Designing a minibinder for a Bacillus cereus group protein

The target is a protein from the Bacillus cereus group, annotated as a group-specific protein; the sequence here may be one domain of it. The site spans its N-terminal strand, the stretch just beyond, and further strands bearing polar, aromatic and acidic side chains.

Target sequence: MAIIVFDPKEIETASNFTLVFTADGNSTKFSINKSFKELMEKEHLYHILPKYDDEAEILTLTLNKDKGIEFRNKAGEPKHQINATEVFNAMCSIMHIEHGNKLTFQRNENEFSCYVQKRVKK

Starting binder, 89 residues: GRPPELEAVDADPERGILTITYRYNENIRLSILYDARTGRVRVEVVLERPEDEALARRIGEAALEFALRNRLRFHQLAVEKFRAARAAQ

Predicted starting complex, target first:
């Protein structure tokens, strides 16, 4: 009996949608990748509304026009990185997320979801 | 040939991994592993006897391409299965 493994390490990342949380002094920055930014510009939707289903442990981001986190500066220019310390703190209180974590989302229209385990309190 | 038969769907919410296993024939079994945390896909082909290795490799390669093209469907199934698994606890 033999097991043959097929693992697409070199080719899998071409069009992923990602969010990374980066510590920057006393703040936390939310960084989206190029795929997200380009989609936001194409659709003219610059807001992401996060929701967490704690039974399924699924984080869903909804791309929309006016709710949640805005990826534009005050001049209306698209940004790939924003300050969102309060949102990050709220997310960390219920999800197992840390600085440096890269979350990769599967897109279904304007909804983007990934599995994120709950934060276990001892 | 014949379509493969679905043999098992295994949801592991602790690891965030959905595994779907298909039986191609008595010698070849295929598993597609979807990691819902990362969106990564992996395929494992179990070959009971060595004489069908070339076929097993073609099957594995085709399954990997299929799984990459259908990551959203695997993700949606994983969500359904993880939800069901947690509700049964």
């Amino acid at each position: 009996m033999a097991i043959i493994v097929f693992d697409p390490k070199e080719i899998e990342t071409a069009s992923n949608f990602t969010l990374v949380f980066t510590a920057d002094g006393n703040s936390t920055k939310f960084s989206i990748n190029k795929s997200f930014k380009e989609l936001m510009e194409k659709e003219h939707l610059y807001h992401i509304l996060p929701k967490y289903d704690d039974e399924a442990e699924i984080l869903t981001l909804t791309l929309n026009k006016d709710k949640g986190i805005e990826f534009r500066n005050k001049a209306g220019e698209p940004k790939h990185q924003i300050n969102a310390t309060e949102v990050f703190n709220a997310m960390c209180s219920i999800m197992h997320i840390e600085h440096g974590n890269k979350l990769t989302f599967q897109r279904n229209e304007n909804e983007f979801s990934c599995y994120v385990q709950k934060r276990v309190k001892k | 040939g014949r379509p493969p038969e679905l043999e098992a769907v295994d949801a592991d919410p602790e690891r965030g991994i959905l595994t779907i296993t298909y039986r191609y024939n008595e010698n070849i079994r295929l598993s597609i592993l979807y990691d819902a945390r990362t969106g990564r896909v992996r395929v494992e082909v179990v070959l009971e006897r060595p004489e069908d290795e070339a076929l097993a490799r073609r099957i594995g390669e085709a399954a990997l391409e299929f799984a990459l093209r259908n990551r959203l469907r695997f993700h949606q199934l994983a969500v359904e299965k993880f939800r069901a698994a947690r509700a049964a606890q």

The binder pairs its fourth strand with the target's N-terminal strand and lays a helix across the site. All structures and binding effects here are computed rather than measured. Each mutant is made from, and compared with, the current lead, initially the starting binder. Substitutions are always in the binder.

What happens when helix residue Arg86, which forms a salt bridge with target Glu57 and a hydrogen bond with target Tyr115, becomes Thr?

Result: The mutant ranks worse and has no reliable pose. Short, neutral threonine probably cannot replace the salt bridge.

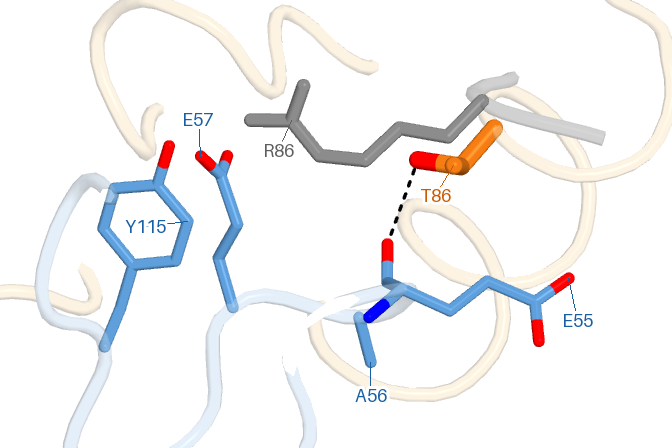
Arg86 to Thr, with the old side chain gray, the new one orange, and target residues, including Glu57 and Tyr115, blue. Here and below, any dashes link polar atoms that lie close in one sampled model; the text counts only contacts that most of the models share.

What about Glu44 to Asn with Glu48 to Pro? Strand residue Glu44 grazes target Ile3 through Val5, while loop residue Glu48 bonds backbone to backbone with target Met1.

Result: Predicted affinity decreases, and the binder's placement is uncertain. Proline may disturb the backbone pairing, though its effect is not isolated.

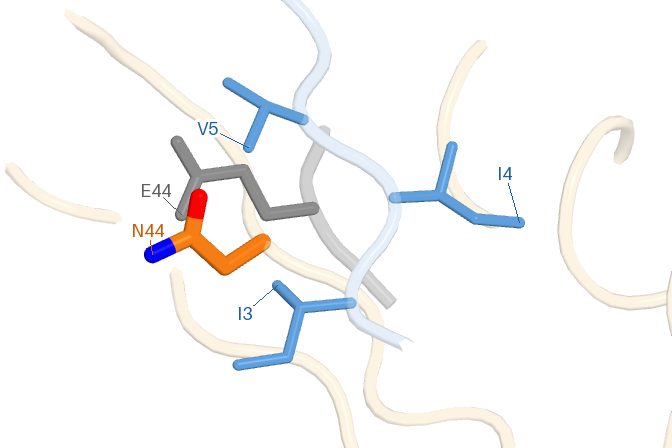
Glu44 to Asn beside target Ile3, Ile4 and Val5.

How do Val43 to Gln, Glu44 to Arg and Val45 to Ile fare? Both valines pair with the target strand and rest against its Phe6.

Result: The set is expected to hurt binding, and no dependable complex emerges. Polar glutamine may suit the aromatic ring poorly.

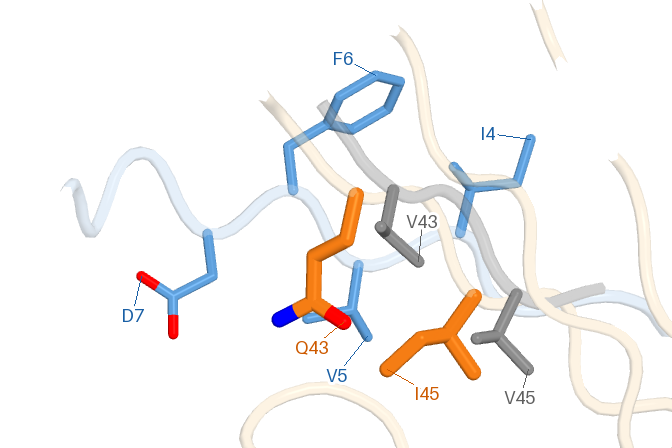
Val45 to Ile and Val43 to Gln along target Ile4 through Asp7.

What follows from Gly16 to Leu, Tyr34 to Phe and Leu64 to Met? The first two, on strands, skim target Tyr115 and Gln106 respectively; helix residue Leu64 meets target Phe6 and Pro8.

Result: This mutant ranks worse. Without a trustworthy pose, the cause stays open.

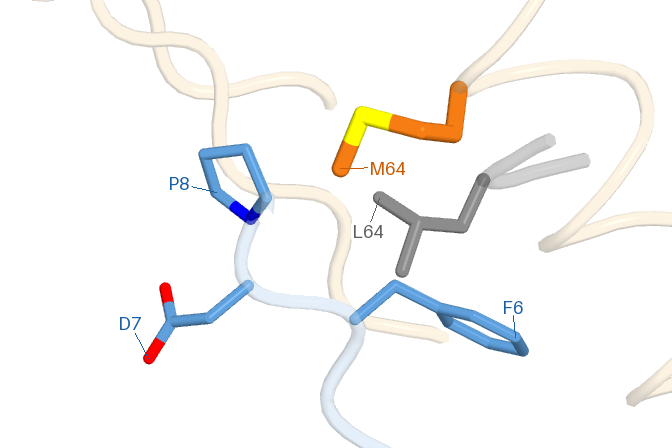
Leu64 to Met near target Phe6, Asp7 and Pro8.

What does Leu72 to Tyr do, where the helix lies against target Arg107 and Asn108?

Result: Predicted affinity increases greatly, making this the current lead. Tyrosine keeps those contacts and adds target Gln106, probably because its broad, hydroxyl-tipped ring covers this polar surface better. Elsewhere, binder Pro13 gains a backbone hydrogen bond to target Gln117, while binder Ala36 loses its bond to target Tyr115.

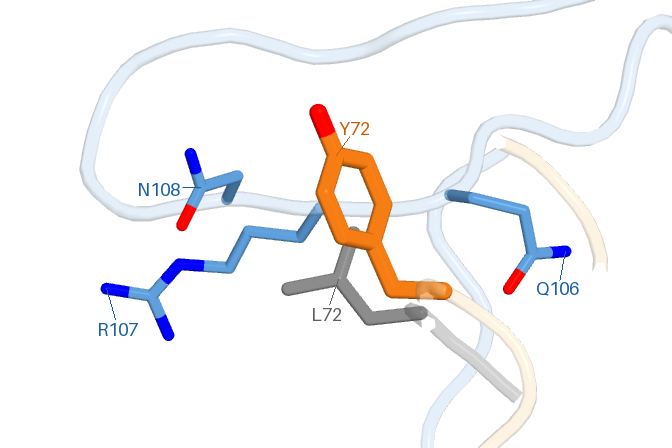
Leu72 to Tyr beside target Gln106, Arg107 and Asn108.

What if Arg86, still paired with target Glu57, becomes Glu?

Result: The mutant is far less likely to bind, by the model, and finds no convincing pose. Repulsion between the acids is a plausible cause.

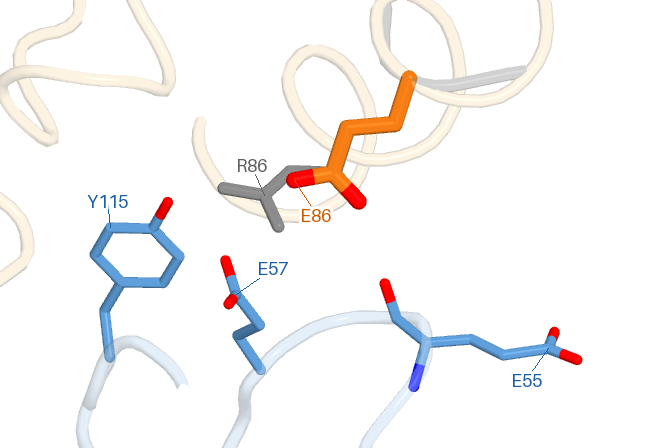
Arg86 to Glu, laid onto the earlier pose, near target Glu55, Glu57 and Tyr115.

How does Gly60 to Lys play out, at a helix position just brushing target Phe6?

Result: It ranks far worse, with no reliable placement. A long, charged side chain may not fit beside the ring.

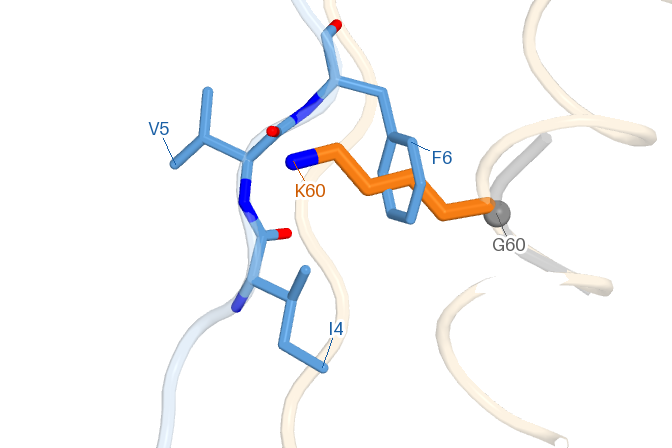
Gly60 to Lys, laid onto the earlier pose, near target Ile4, Val5 and Phe6.

And Glu48 to Ile, in the loop resting on target Met1?

Result: The substitution is predicted to impair binding. Isoleucine hardly reaches Met1, perhaps because its branched shape fits this loop poorly.

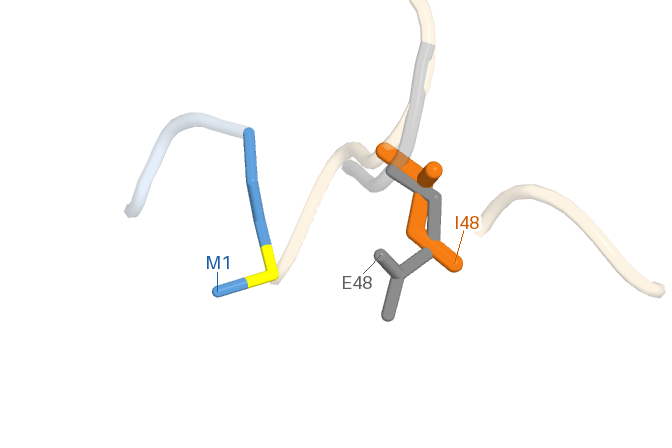
Glu48 to Ile beside target Met1.

What comes of Glu14 to Gln, Glu61 to Asp and Leu64 to Phe? Loop residue Glu14 bonds through its backbone to target Gln117; both helix residues contact target Phe6.

Result: Predicted affinity decreases. Those contacts persist and Phe64 adds target Asp7, but binder Arg71 loses its hydrogen bond to target Asn16. The bulkier ring may shift the helix.

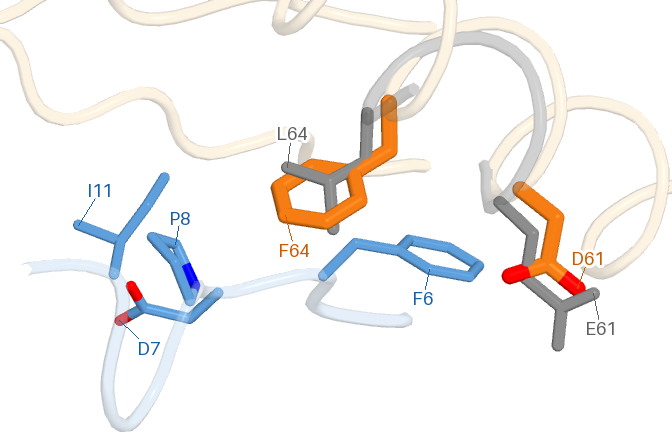
Leu64 to Phe and Glu61 to Asp near target Phe6, Asp7 and Pro8.

What about Tyr34 to Phe, Leu47 to Phe and Tyr72 to Ala? Tyr34 grazes target Gln106, strand residue Leu47 pairs with target Ala2, and Tyr72 covers target Gln106 through Asn108.

Result: The mutant ranks far worse. Phe47 adds packing against target Ala2 and Ile4, but Phe34 and Ala72 make little contact, and binder His75 loses its bond to target Ser113. Given the earlier Leu72 to Tyr result, losing that ring is the likeliest cause.

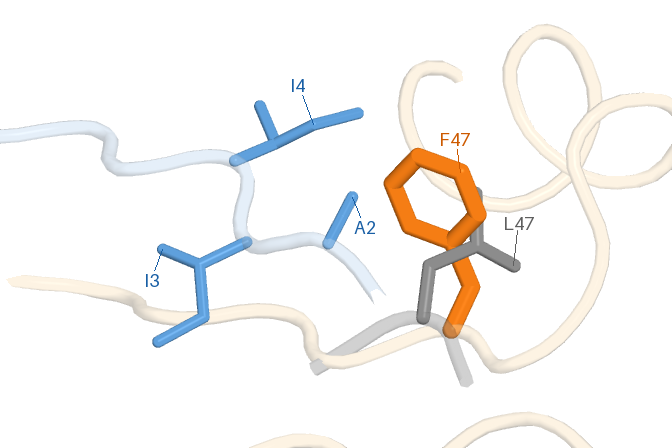
Leu47 to Phe beside target Ala2, Ile3 and Ile4.

How do Val41 to Pro and Arg86 to Lys compare? Strand residue Val41 skims target Pro8, and Arg86 engages target Glu57 and Tyr115.

Result: Predicted affinity is about unchanged, so the current lead stays. Lysine keeps the salt bridge without the Tyr115 bond, suggesting that charge matters most here.

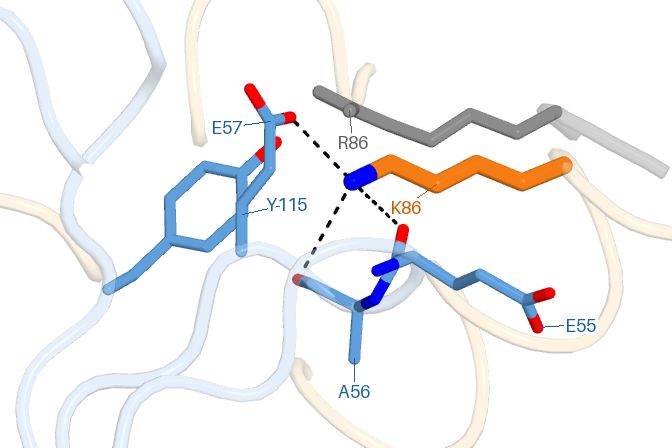
Arg86 to Lys near target Glu55, Glu57 and Tyr115.

What if Leu64 to Phe, over target Phe6 and Pro8, accompanies Arg86 to Tyr, opposite target Glu57?

Result: The pair is expected to hurt binding badly, and the pose is unresolved. Lost charge and added bulk could both contribute.

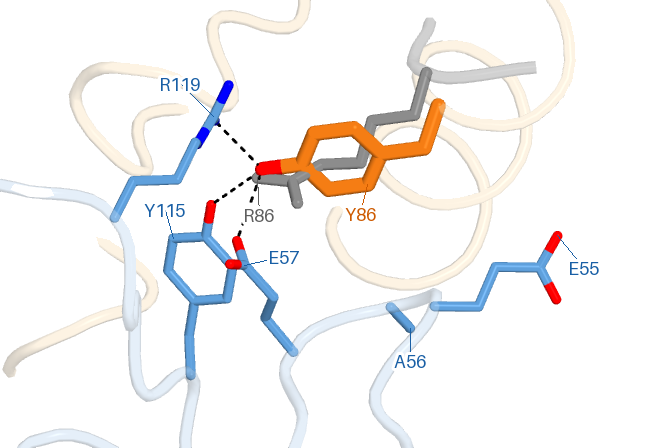
Arg86 to Tyr near target Glu57, Tyr115 and Arg119.

What do Gly39 to Gln, Arg40 to Tyr and Glu61 to Phe bring? The two strand residues lightly touch the target around Pro8, Glu12 and Gln106; Glu61 lies against target Phe6.

Result: Predicted affinity decreases sharply, with no credible pose. Crowding is possible, but no single substitution can be blamed.

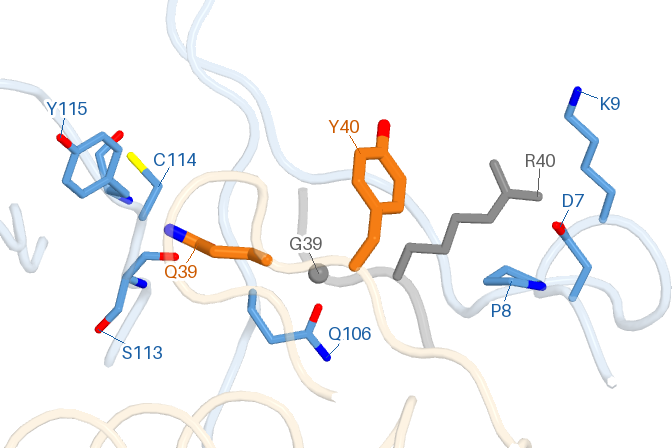
Arg40 to Tyr and Gly39 to Gln near target Pro8 and Gln106.

What about Ala36 to Phe, Val43 to Ala and Gly60 to Ala? Loop residue Ala36 contacts target Tyr115, while the others border target Phe6.

Result: This set ranks far worse and cannot be placed reliably. It may crowd snug positions while thinning the packing around Phe6.

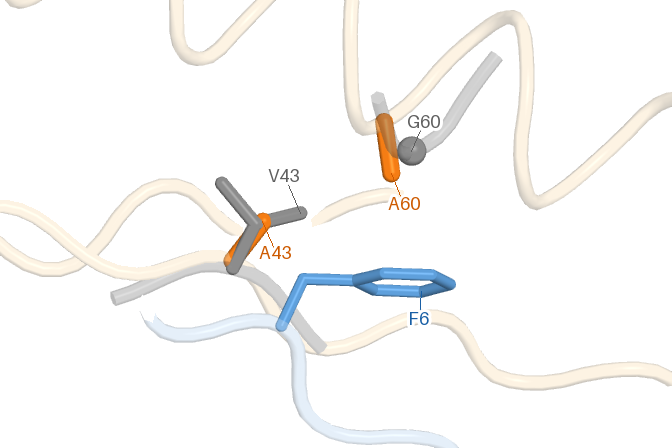
Val43 to Ala and Gly60 to Ala beside target Phe6.

How do Gly39 to Ser, His75 to Leu and Val79 to Gly fare? Gly39 grazes target Gln106. On the helix, His75 contacts target Gln106 and Cys114 and bonds to target Ser113, while Val79 meets target Ile58.

Result: Together they are predicted to improve binding, and all enter the current lead. Ser39 hydrogen-bonds to Gln106, and Leu75 extends to target Ile58 and Tyr115, perhaps replacing the packing that Gly79 gives up. Their separate contributions are unknown.

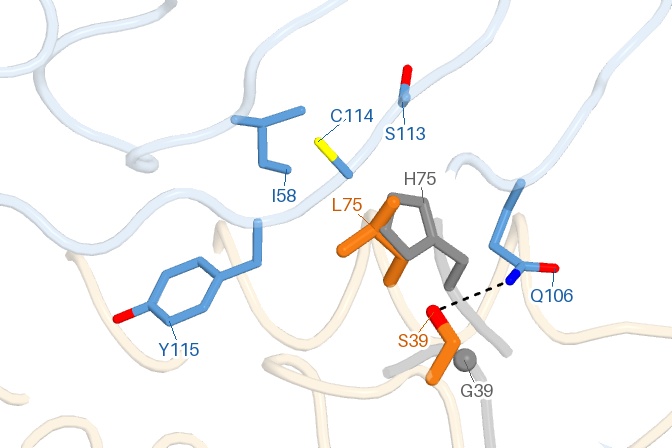
His75 to Leu and Gly39 to Ser near target Ile58, Gln106 and Tyr115.

What follows from Glu61 to Ala, Leu64 to Val and Arg86 to Gln? The first two contact target Phe6; Arg86 now engages target Glu57 and the backbone of target Glu55.

Result: Binding is far less likely, by the model. Val64 keeps its contacts, but Ala61 and Gln86 scarcely reach theirs, and binder Arg57 leaves Phe6. Both the lost salt bridge and the thinner packing may matter.

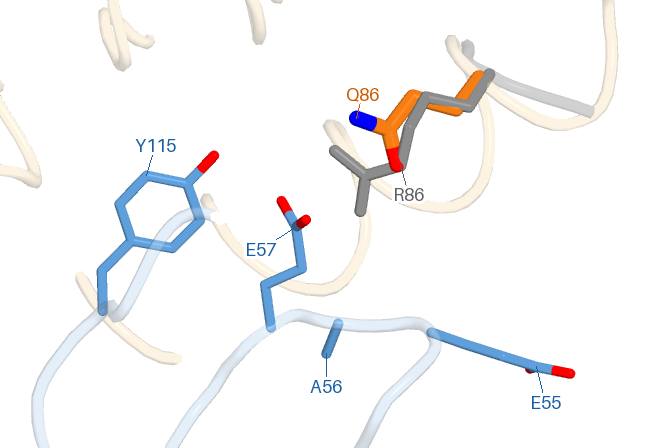
Arg86 to Gln near target Glu55, Glu57 and Tyr115.

What happens with Leu33 to Glu and Val41 to Pro? Leu33, on the third strand, has no lasting target contact; Val41 brushes target Asp7 and Pro8.

Result: The mutant ranks better and becomes the current lead. Neither new residue makes much contact, but binder Arg42 gains a salt bridge with target Asp7, and binder Arg71 reaches target Thr13 and Ala14. The effect seems indirect, and proline cannot take sole credit, since its earlier pairing with Lys86 was neutral.

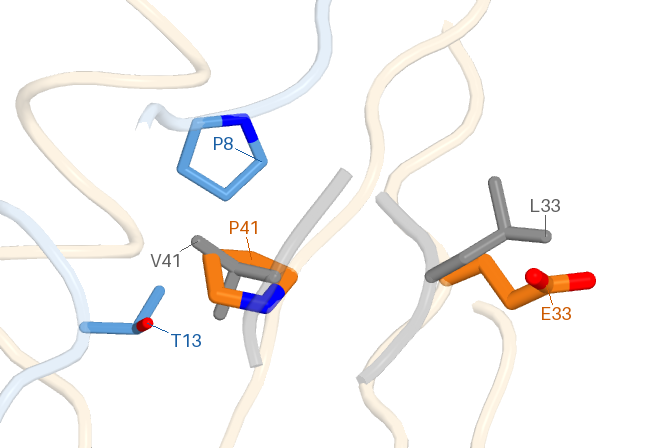
Val41 to Pro and Leu33 to Glu, with target Pro8 and Thr13.

This last mutant is the best overall and ranks far better than the start. It carries Leu33 to Glu, Gly39 to Ser, Val41 to Pro, Leu72 to Tyr, His75 to Leu and Val79 to Gly.

Final sequence: GRPPELEAVDADPERGILTITYRYNENIRLSIEYDARTSRPRVEVVLERPEDEALARRIGEAALEFALRNRYRFLQLAGEKFRAARAAQ

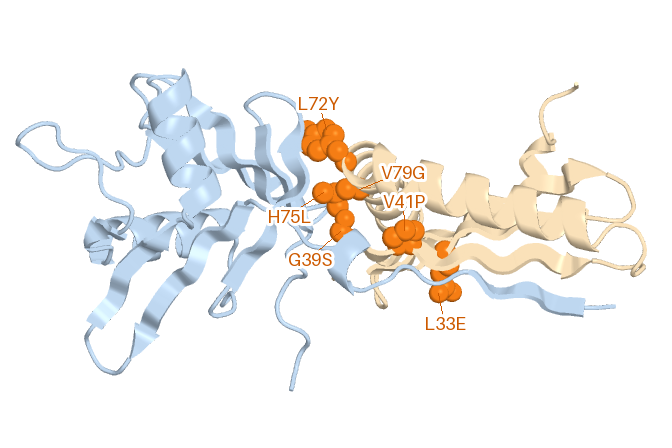
The final complex, target pale blue and binder pale orange, with side chains that differ from the start as orange spheres.

The predictions favor a binder whose Val43, Val45 and Leu47 pair with the target's N-terminal strand, and whose Arg57, Glu61 and Leu64 gather around target Phe6. Along the helix, they favor tyrosine at 72 against target Gln106 through Asn108, the clearest single gain, and a positive side chain at 86 facing target Glu57. Small, polar Ser39, hydrophobic Leu75 and Gly79 are supported only as a group, as are Glu33 and Pro41.

They disfavor neutral or acidic residues at binder position 86, lysine at 60 and isoleucine at 48. On the less certain evidence of combined substitutions, they also favor leaving Val43, Glu61 and Leu64 as they are.